Researcher: The target is a PIN domain-containing protein.

Target sequence: MSDELILIDSNLLTYVFDEGEPEKRKICNELVADCWKRKRDIAVSVQNLSEFYVVVTKKISNPIPTKVAKDFIEHIIDFKGWHVLNYNAQTIKSAIGISTKHGIHYWDALLAANMKENNVFSIYTENEKDFKKIPWLKTINPWFL

Starting minibinder: MSPESLEKAADLFLLMIEAYLSGDEELFEEAEELLDEYGGDEELSEAVRSFRKMFEDMKEDKQ

Predicted complex (target, then binder):
Amino acid sequence: MSDELILIDSNLLTYVFDEGEPEKRKICNELVADCWKRKRDIAVSVQNLSEFYVVVTKKISNPIPTKVAKDFIEHIIDFKGWHVLNYNAQTIKSAIGISTKHGIHYWDALLAANMKENNVFSIYTENEKDFKKIPWLKTINPWFL
Amino acid sequence: MSPESLEKAADLFLLMIEAYLSGDEELFEEAEELLDEYGGDEELSEAVRSFRKMFEDMKEDKQ
Repeated sequence: MSDELILIDSNLLTYVFDEGEPEKRKICNELVADCWKRKRDIAVSVQNLSEFYVVVTKKISNPIPTKVAKDFIEHIIDFKGWHVLNYNAQTIKSAIGISTKHGIHYWDALLAANMKENNVFSIYTENEKDFKKIPWLKTINPWFL
Repeated sequence: MSPESLEKAADLFLLMIEAYLSGDEELFEEAEELLDEYGGDEELSEAVRSFRKMFEDMKEDKQ
């Protein structure tokens, strides 16, 4: 099992269920599987899970039932192969600092702050432009793997 | 969890997602067979309980 955690951004997780984006869905499904097959643990934040729920039940082309989304989220929370990252009030202070220092959107800064507090320094994301501004963060865009 | 068990869990997850989105009865049957097989595995039993619930809700949605 890999000693290094990598976080999967909310958008990549939502593509798993997105019938409207079949090429991205295939990449993201294999990304999740390849992380396990290379013995790398997968991290997601509580922010990622919240965003995932709203997107897959409301916003994607063919929304899934809330029951299926709930089952998937409970799997992530309960299964040892997933590492769920929590944040608190201090994380918000850090996020504001990151956002202003690097000129990135607050929600991306909050995710980065959450990752740093948990010693997670790698992220799979299609939003590489903002995350690359953070010098201590390794940003991997899966469309170019 | 062992690398072999993680790979089995990943493969079952992918199969369940594909069965769900395609609506393919044959893939649902294959996923159910793996759920049954893996349900007897000590390392996989927790994952299988989680996957079984999700699998049944997915089947219900596609009926």

Modeller: All structures and binding effects here come from prediction rather than measurement.

Researcher: What happens with Leu6 to Glu and Ala9 to Leu, in the binder's first helix?

Modeller: Predicted affinity decreases sharply, so the starting design remains the incumbent. Leu6 only grazes the target's Trp36, whereas Glu6 lies against Lys37 and forms a salt bridge with Arg38. However, Leu9 gives up the contact Ala9 makes with the target's Phe79, and the binder's Met1 loses that ring too. The new charge pair apparently cannot make up for the lost packing.

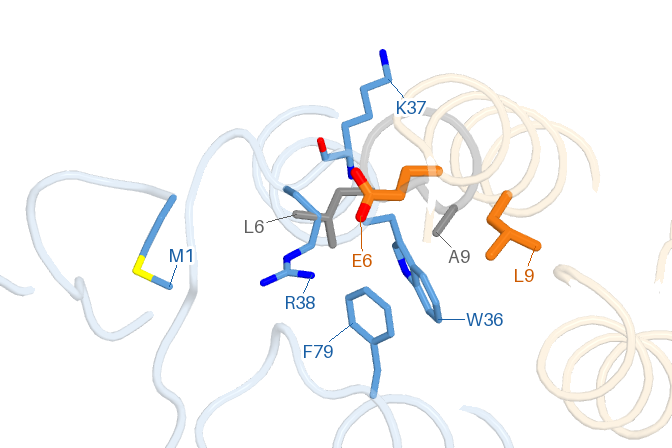
Leu6 to Glu and Ala9 to Leu, with old side chains gray, new ones orange, and target residues including Trp36, Arg38 and Phe79 blue. In every panel, a dashed line is a polar contact in that particular model; only those that persist from model to model count as bonds in the text.

Researcher: How about Leu21 to Asn, Ser50 to Glu and Met54 to Tyr?

Modeller: This mutant is far less likely to bind, by the model, and has no reliable pose. In the incumbent, Leu21 rests on the target's Glu19 and Arg25, Ser50 hydrogen-bonds to His75, and Met54 lies against Asp71 and Phe72. Any of these could be disrupted.

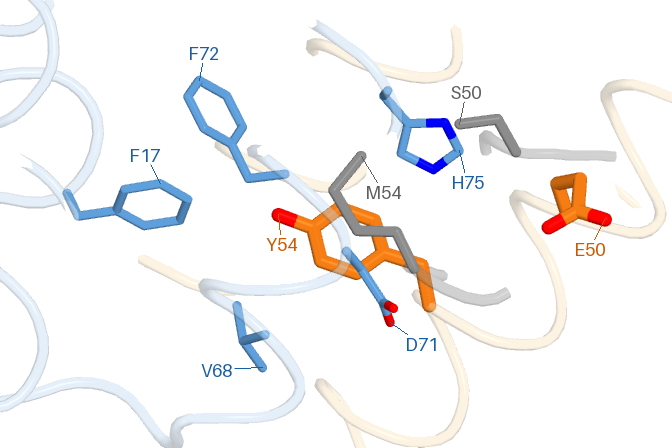
Met54 to Tyr and Ser50 to Glu, with the target's Asp71, Phe72 and His75.

Researcher: And Ala9 to Arg alone?

Modeller: It is strongly disfavored by the calculation, which cannot place the binder with confidence. Ala9 sets its methyl group against the target's Phe79. Since leucine here also accompanies a large loss, I infer that there is little room for a bigger side chain.

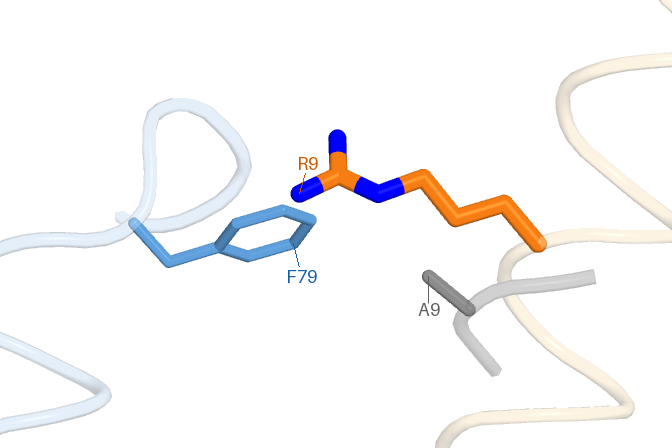
Ala9 to Arg, laid onto the earlier design's pose, beside the target's Phe79.

Researcher: What do Leu14 to Ile and Met58 to Asn do?

Modeller: Predicted binding is greatly reduced, and the pose becomes uncertain. Leu14 normally meets the target's Asn29 and Ala33, while Met58 covers Phe17 and Val68. Isoleucine branches close to the backbone and suits a helix less well, and asparagine is short and polar for such a greasy patch. Either could be responsible.

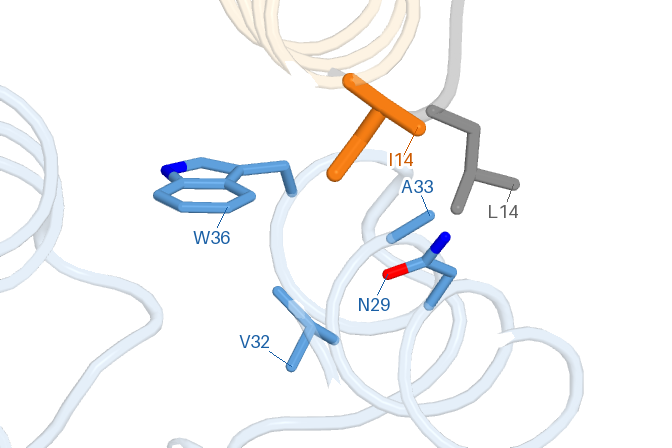
Leu14 to Ile, with the target's Asn29, Val32, Ala33 and Trp36.

Researcher: What about Met54 to Leu, in the third helix?

Modeller: Predicted affinity increases, and this mutant becomes the incumbent. Both side chains touch the target's Asp71 and Phe72, so the contacts don't explain the gain. Leucine is less flexible and may pay a smaller price for settling into place.

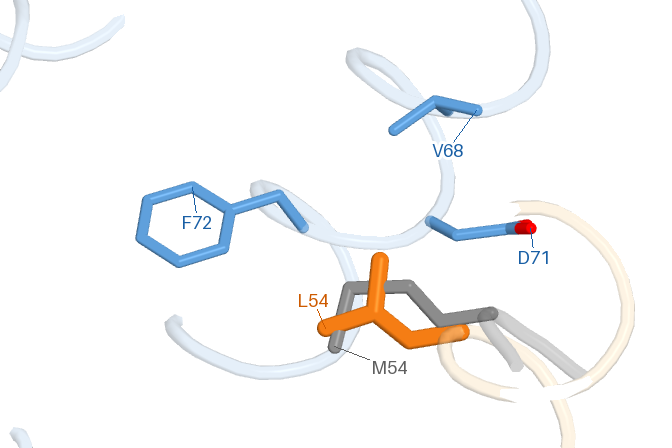
Met54 to Leu, with the target's Val68, Asp71 and Phe72.

Researcher: On that background, what of Leu21 to Met with Glu46 to Lys?

Modeller: The pair is expected to help, and both join the incumbent. In the preceding design, Leu21 touches the target's Phe17 and Arg25; the longer methionine also reaches Glu19. Neither residue at position 46 holds a steady contact, though the charge reversal could act at a distance. The credit can't be divided.

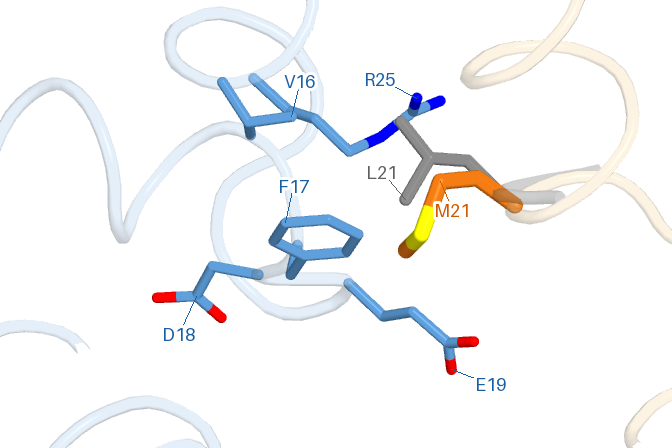
Leu21 to Met, with the target's Phe17, Glu19 and Arg25.

Researcher: Suppose we take Phe13 to Met and Met21 to Leu?

Modeller: That is expected to hurt badly. Phe13 spans the target's Asn29, Val32, Trp36 and Phe72, but Met13 keeps only Phe72 and shifts toward His75. The binder's Leu6 and Ala9 also come off Trp36. Leu21 retains the partners of Met21, so suspicion falls mainly on the missing ring.

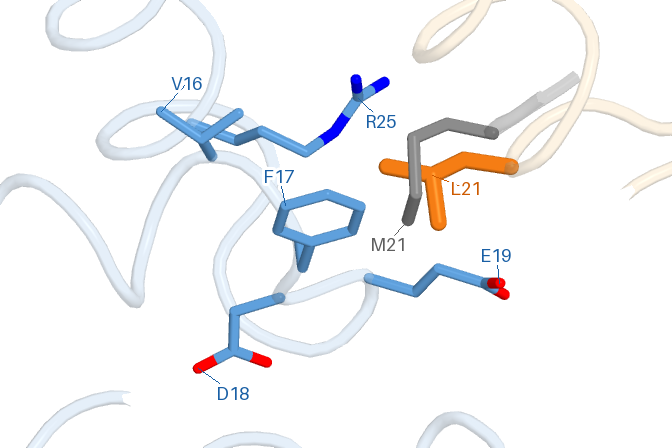
Met21 to Leu, with the target's Phe17, Glu19 and Arg25.

Researcher: How does Leu6 to Tyr fare?

Modeller: Predicted binding is reduced, and the incumbent stays. Leu6 sits against the target's Trp36 and Lys39. Tyrosine keeps Trp36, trades Lys39 for Phe79 and hydrogen-bonds to Asp41. Elsewhere, the binder's Leu14 leaves the target's Glu30, Ile17 leaves Asn29, and Ser50 loses its hydrogen bond to His75. The larger ring may gain locally while nudging the rest out of position.

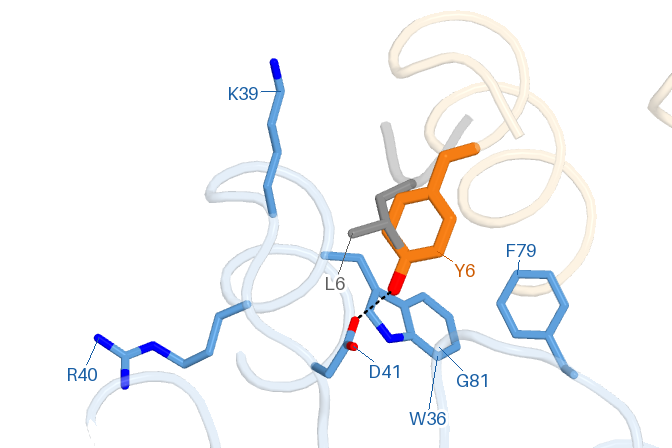
Leu6 to Tyr, with the target's Trp36, Lys39, Asp41 and Phe79.

Researcher: And Leu6 to Tyr together with Glu7 to Asp and Phe51 to Leu?

Modeller: This combination is favored by the calculation and becomes the incumbent. Tyr6 now bonds to the target's Asp41 while keeping both Trp36 and Lys39. Asp7, like Glu7, merely brushes Lys37. Leu51 holds His75 but releases Phe79, which the binder's Leu44 picks up. The binder's Phe13 also gains Val16, and Lys46 reaches Asp78, although a few other contacts lapse.

Tyrosine alone is disfavored, so one or both companions make the difference. Perhaps the smaller Leu51 lets the helices settle differently.

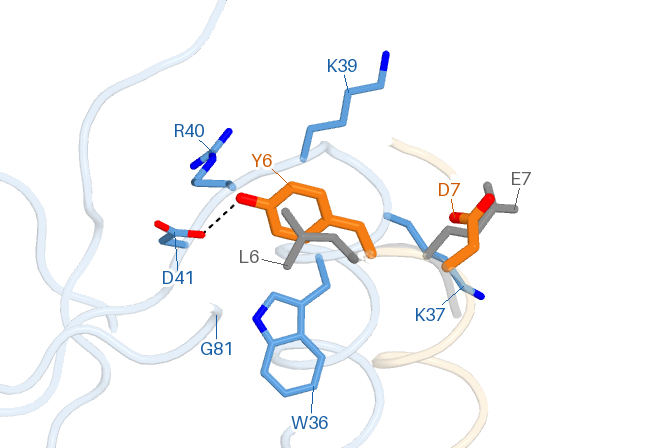
Leu6 to Tyr and Glu7 to Asp, with the target's Trp36, Lys37, Lys39 and Asp41.

Researcher: What comes of Met1 to Trp, Phe13 to Ala and Ala47 to Asp?

Modeller: The mutant is less likely to bind, by the model. Trp1 keeps the target's Phe79 and adds Lys80, but Ala13 abandons the whole patch from Val16 to Phe72 that the ring covers, just grazing His75. Ala47 rests on the target's Phe79, whereas Asp47 scarcely reaches it and brings a negative charge near Asp78. The extra contact at the binder's tip probably cannot offset these losses.

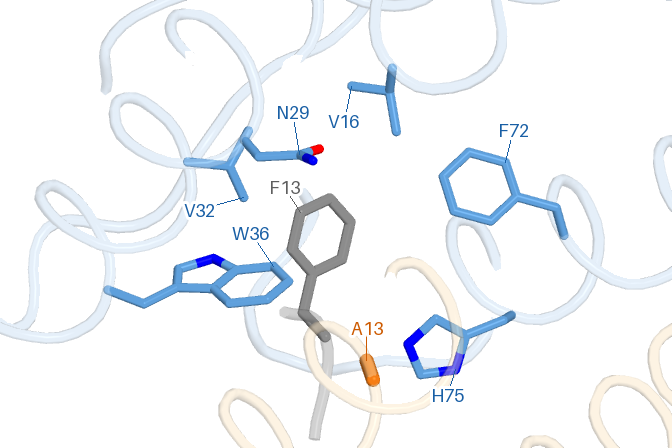
Phe13 to Ala, with the target's Val16, Val32, Trp36, Phe72 and His75.

Researcher: What about Pro3 to Gln and Asp57 to His?

Modeller: Predicted affinity decreases. Gln3 exchanges proline's packing on the target's Lys39 for a hydrogen bond to the Lys37 backbone. His57 replaces a like-charge encounter with the target's Asp71 by a hydrogen bond, but forfeits the salt bridge to Lys67. The binder's Tyr6 also slips from Lys39 and Asp41 toward Phe79. The new bonds seem worth less than what they displace.

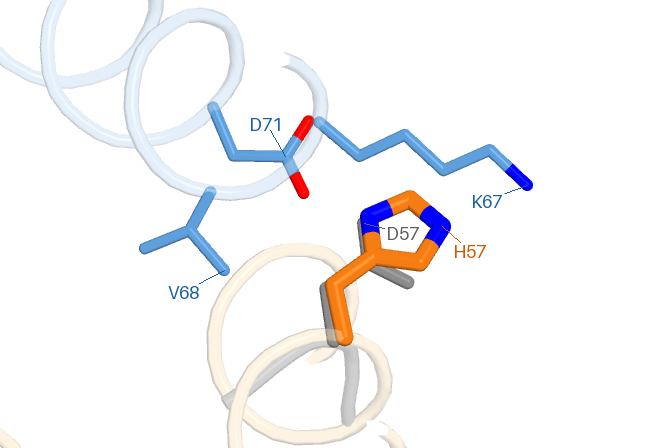
Asp57 to His, with the target's Lys67, Val68 and Asp71.

Researcher: And Pro3 to Ser, Phe13 to Ala and Tyr20 to Phe?

Modeller: Together they are heavily disfavored by the calculation. Ser3 lets go of the target's Lys39, Ala13 retains only Trp36, and the binder's Tyr6 loses Trp36, Lys39 and Asp41. Phe20 meets the target's Phe17, Ile64 and Val68 just as tyrosine does, so the trouble more likely lies at positions 3 and 13.

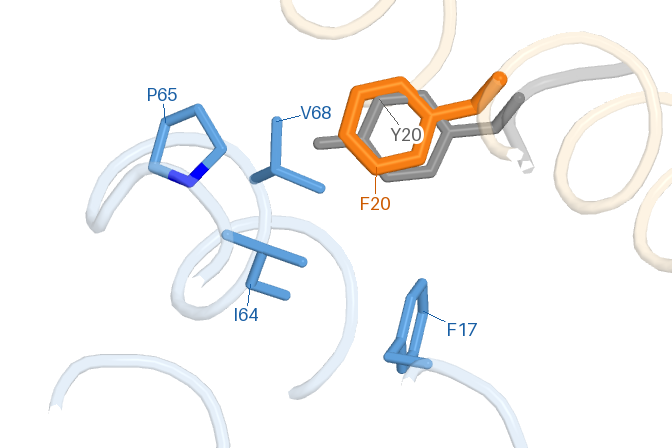
Tyr20 to Phe, with the target's Phe17, Ile64, Pro65 and Val68.

Researcher: What is the effect of Phe13 to Met with Leu54 to Met?

Modeller: They are expected to hurt. Met13 touches the target's Trp36, Phe72 and His75, but misses Val16, Asn29 and Val32. Met54 gains His75 and drops Val68, which Leu54 reaches in the incumbent. The binder's Pro3 and Tyr6 also leave Lys39. Both substitutions may contribute: methionine lacks the ring's breadth at 13 and is already the less favored choice at 54.

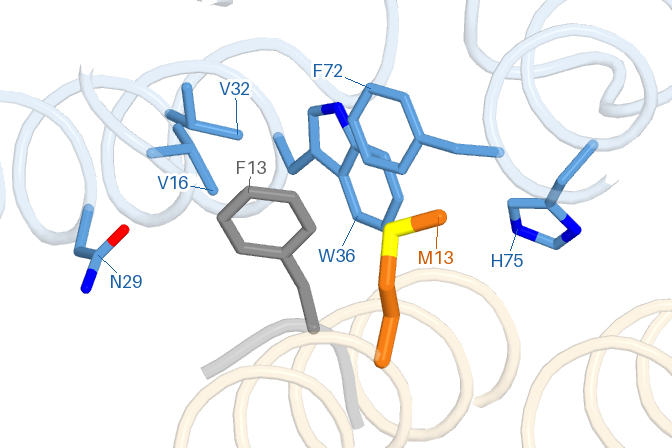
Phe13 to Met, with the target's Val16, Asn29, Val32, Trp36, Phe72 and His75.

Researcher: How do Leu14 to Met and Leu51 to Pro compare?

Modeller: Predicted affinity decreases steeply, with no dependable pose. Leu14's packing on the target's Asn29 and Ala33 is at stake, as is Leu51's on His75. Proline is the likelier cause, since it cannot donate the backbone hydrogen bond a helix needs, but Met14 isn't cleared.

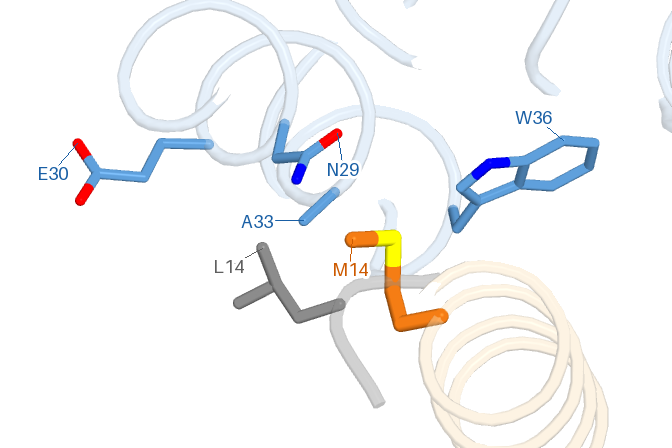
Leu14 to Met, with the target's Asn29, Glu30, Ala33 and Trp36.

Researcher: What about Leu51 to Phe and Met58 to Ile?

Modeller: Predicted binding is much reduced. Phe51 touches the target's His75, as leucine does. Ile58 keeps Val68 but falls short of Phe17, and the binder's Leu54 loses Val68. Methionine's reach may matter, although restoring Phe51 could also undo part of the earlier gain.

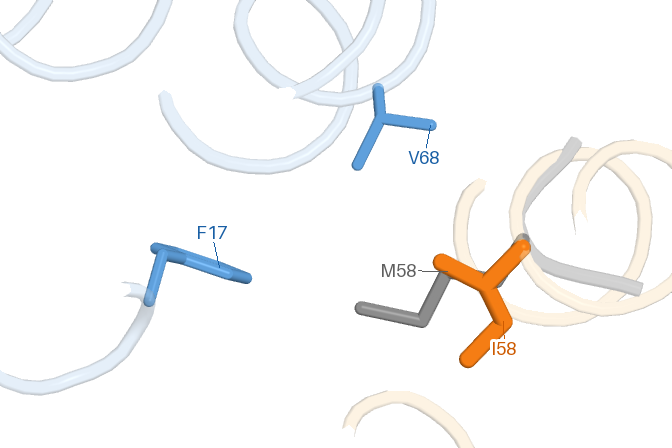
Met58 to Ile, with the target's Phe17 and Val68.

Researcher: And Phe13 to Val with Met21 to Glu?

Modeller: By the model, this mutant is much less likely to bind, and no convincing pose emerges. Valine is probably too small for the patch Phe13 covers around the target's Trp36 and Phe72. Glu21 would put a negative charge where methionine meets the target's Phe17 and acidic Glu19, even with Arg25 nearby.

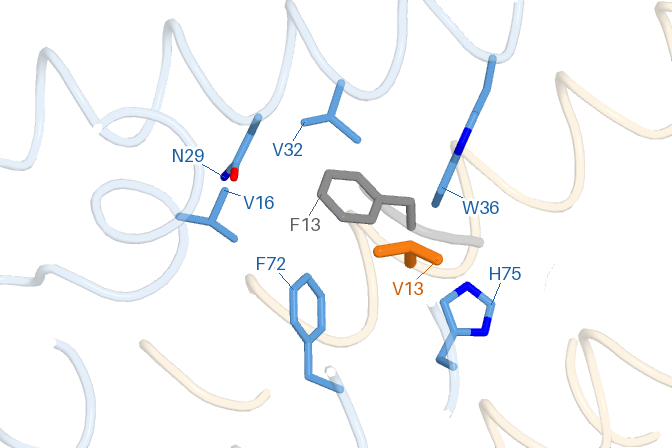
Phe13 to Val, with the target's Val16, Val32, Trp36 and Phe72.

Researcher: Which design comes out best overall?

Modeller: The incumbent carrying Leu6 to Tyr, Glu7 to Asp, Leu21 to Met, Glu46 to Lys, Phe51 to Leu and Met54 to Leu. Its predicted binding is greatly improved over the start, with a confidently modelled interface.

Final sequence: MSPESYDKAADLFLLMIEAYMSGDEELFEEAEELLDEYGGDEELSKAVRSLRKLFEDMKEDKQ

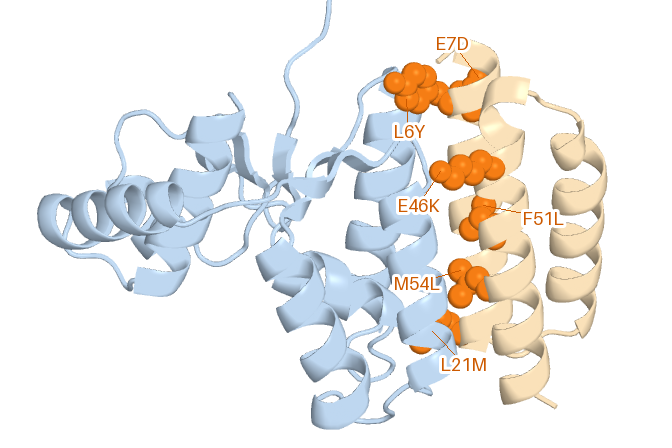
The final complex, with the target pale blue, the binder pale orange and side chains that differ from the start as orange spheres.

Researcher: What does this target want from a binder?

Modeller: The predictions favor a hydrophobic face across the binder's first and third helices. Phe13 appears central, spanning the target's Val16, Val32, Trp36 and Phe72; every mutant replacing it fares worse, though always alongside other substitutions. The binder's Leu14 covers the target's Ala33, while Ile17, Tyr20, Met21 and Met58 gather around its Phe17. Leucine is preferred to methionine at binder position 54, against the target's Phe72, and small alanines at 9 and 47 fit beside its Phe79.

At the edges, the best design pairs the binder's Lys53 with the target's Asp71 and Glu74, and its Asp57 and Glu60 with Lys67. Tyr6 bonds to the target's Asp41, but is favored only in the company of Asp7 and Leu51.

The calculations argue against bulk at position 9 and, less directly, against smaller side chains at 13, shorter ones at 58, polar ones at 21 and proline within the third helix. They also suggest that a new hydrogen bond or salt bridge seldom repays disturbed packing.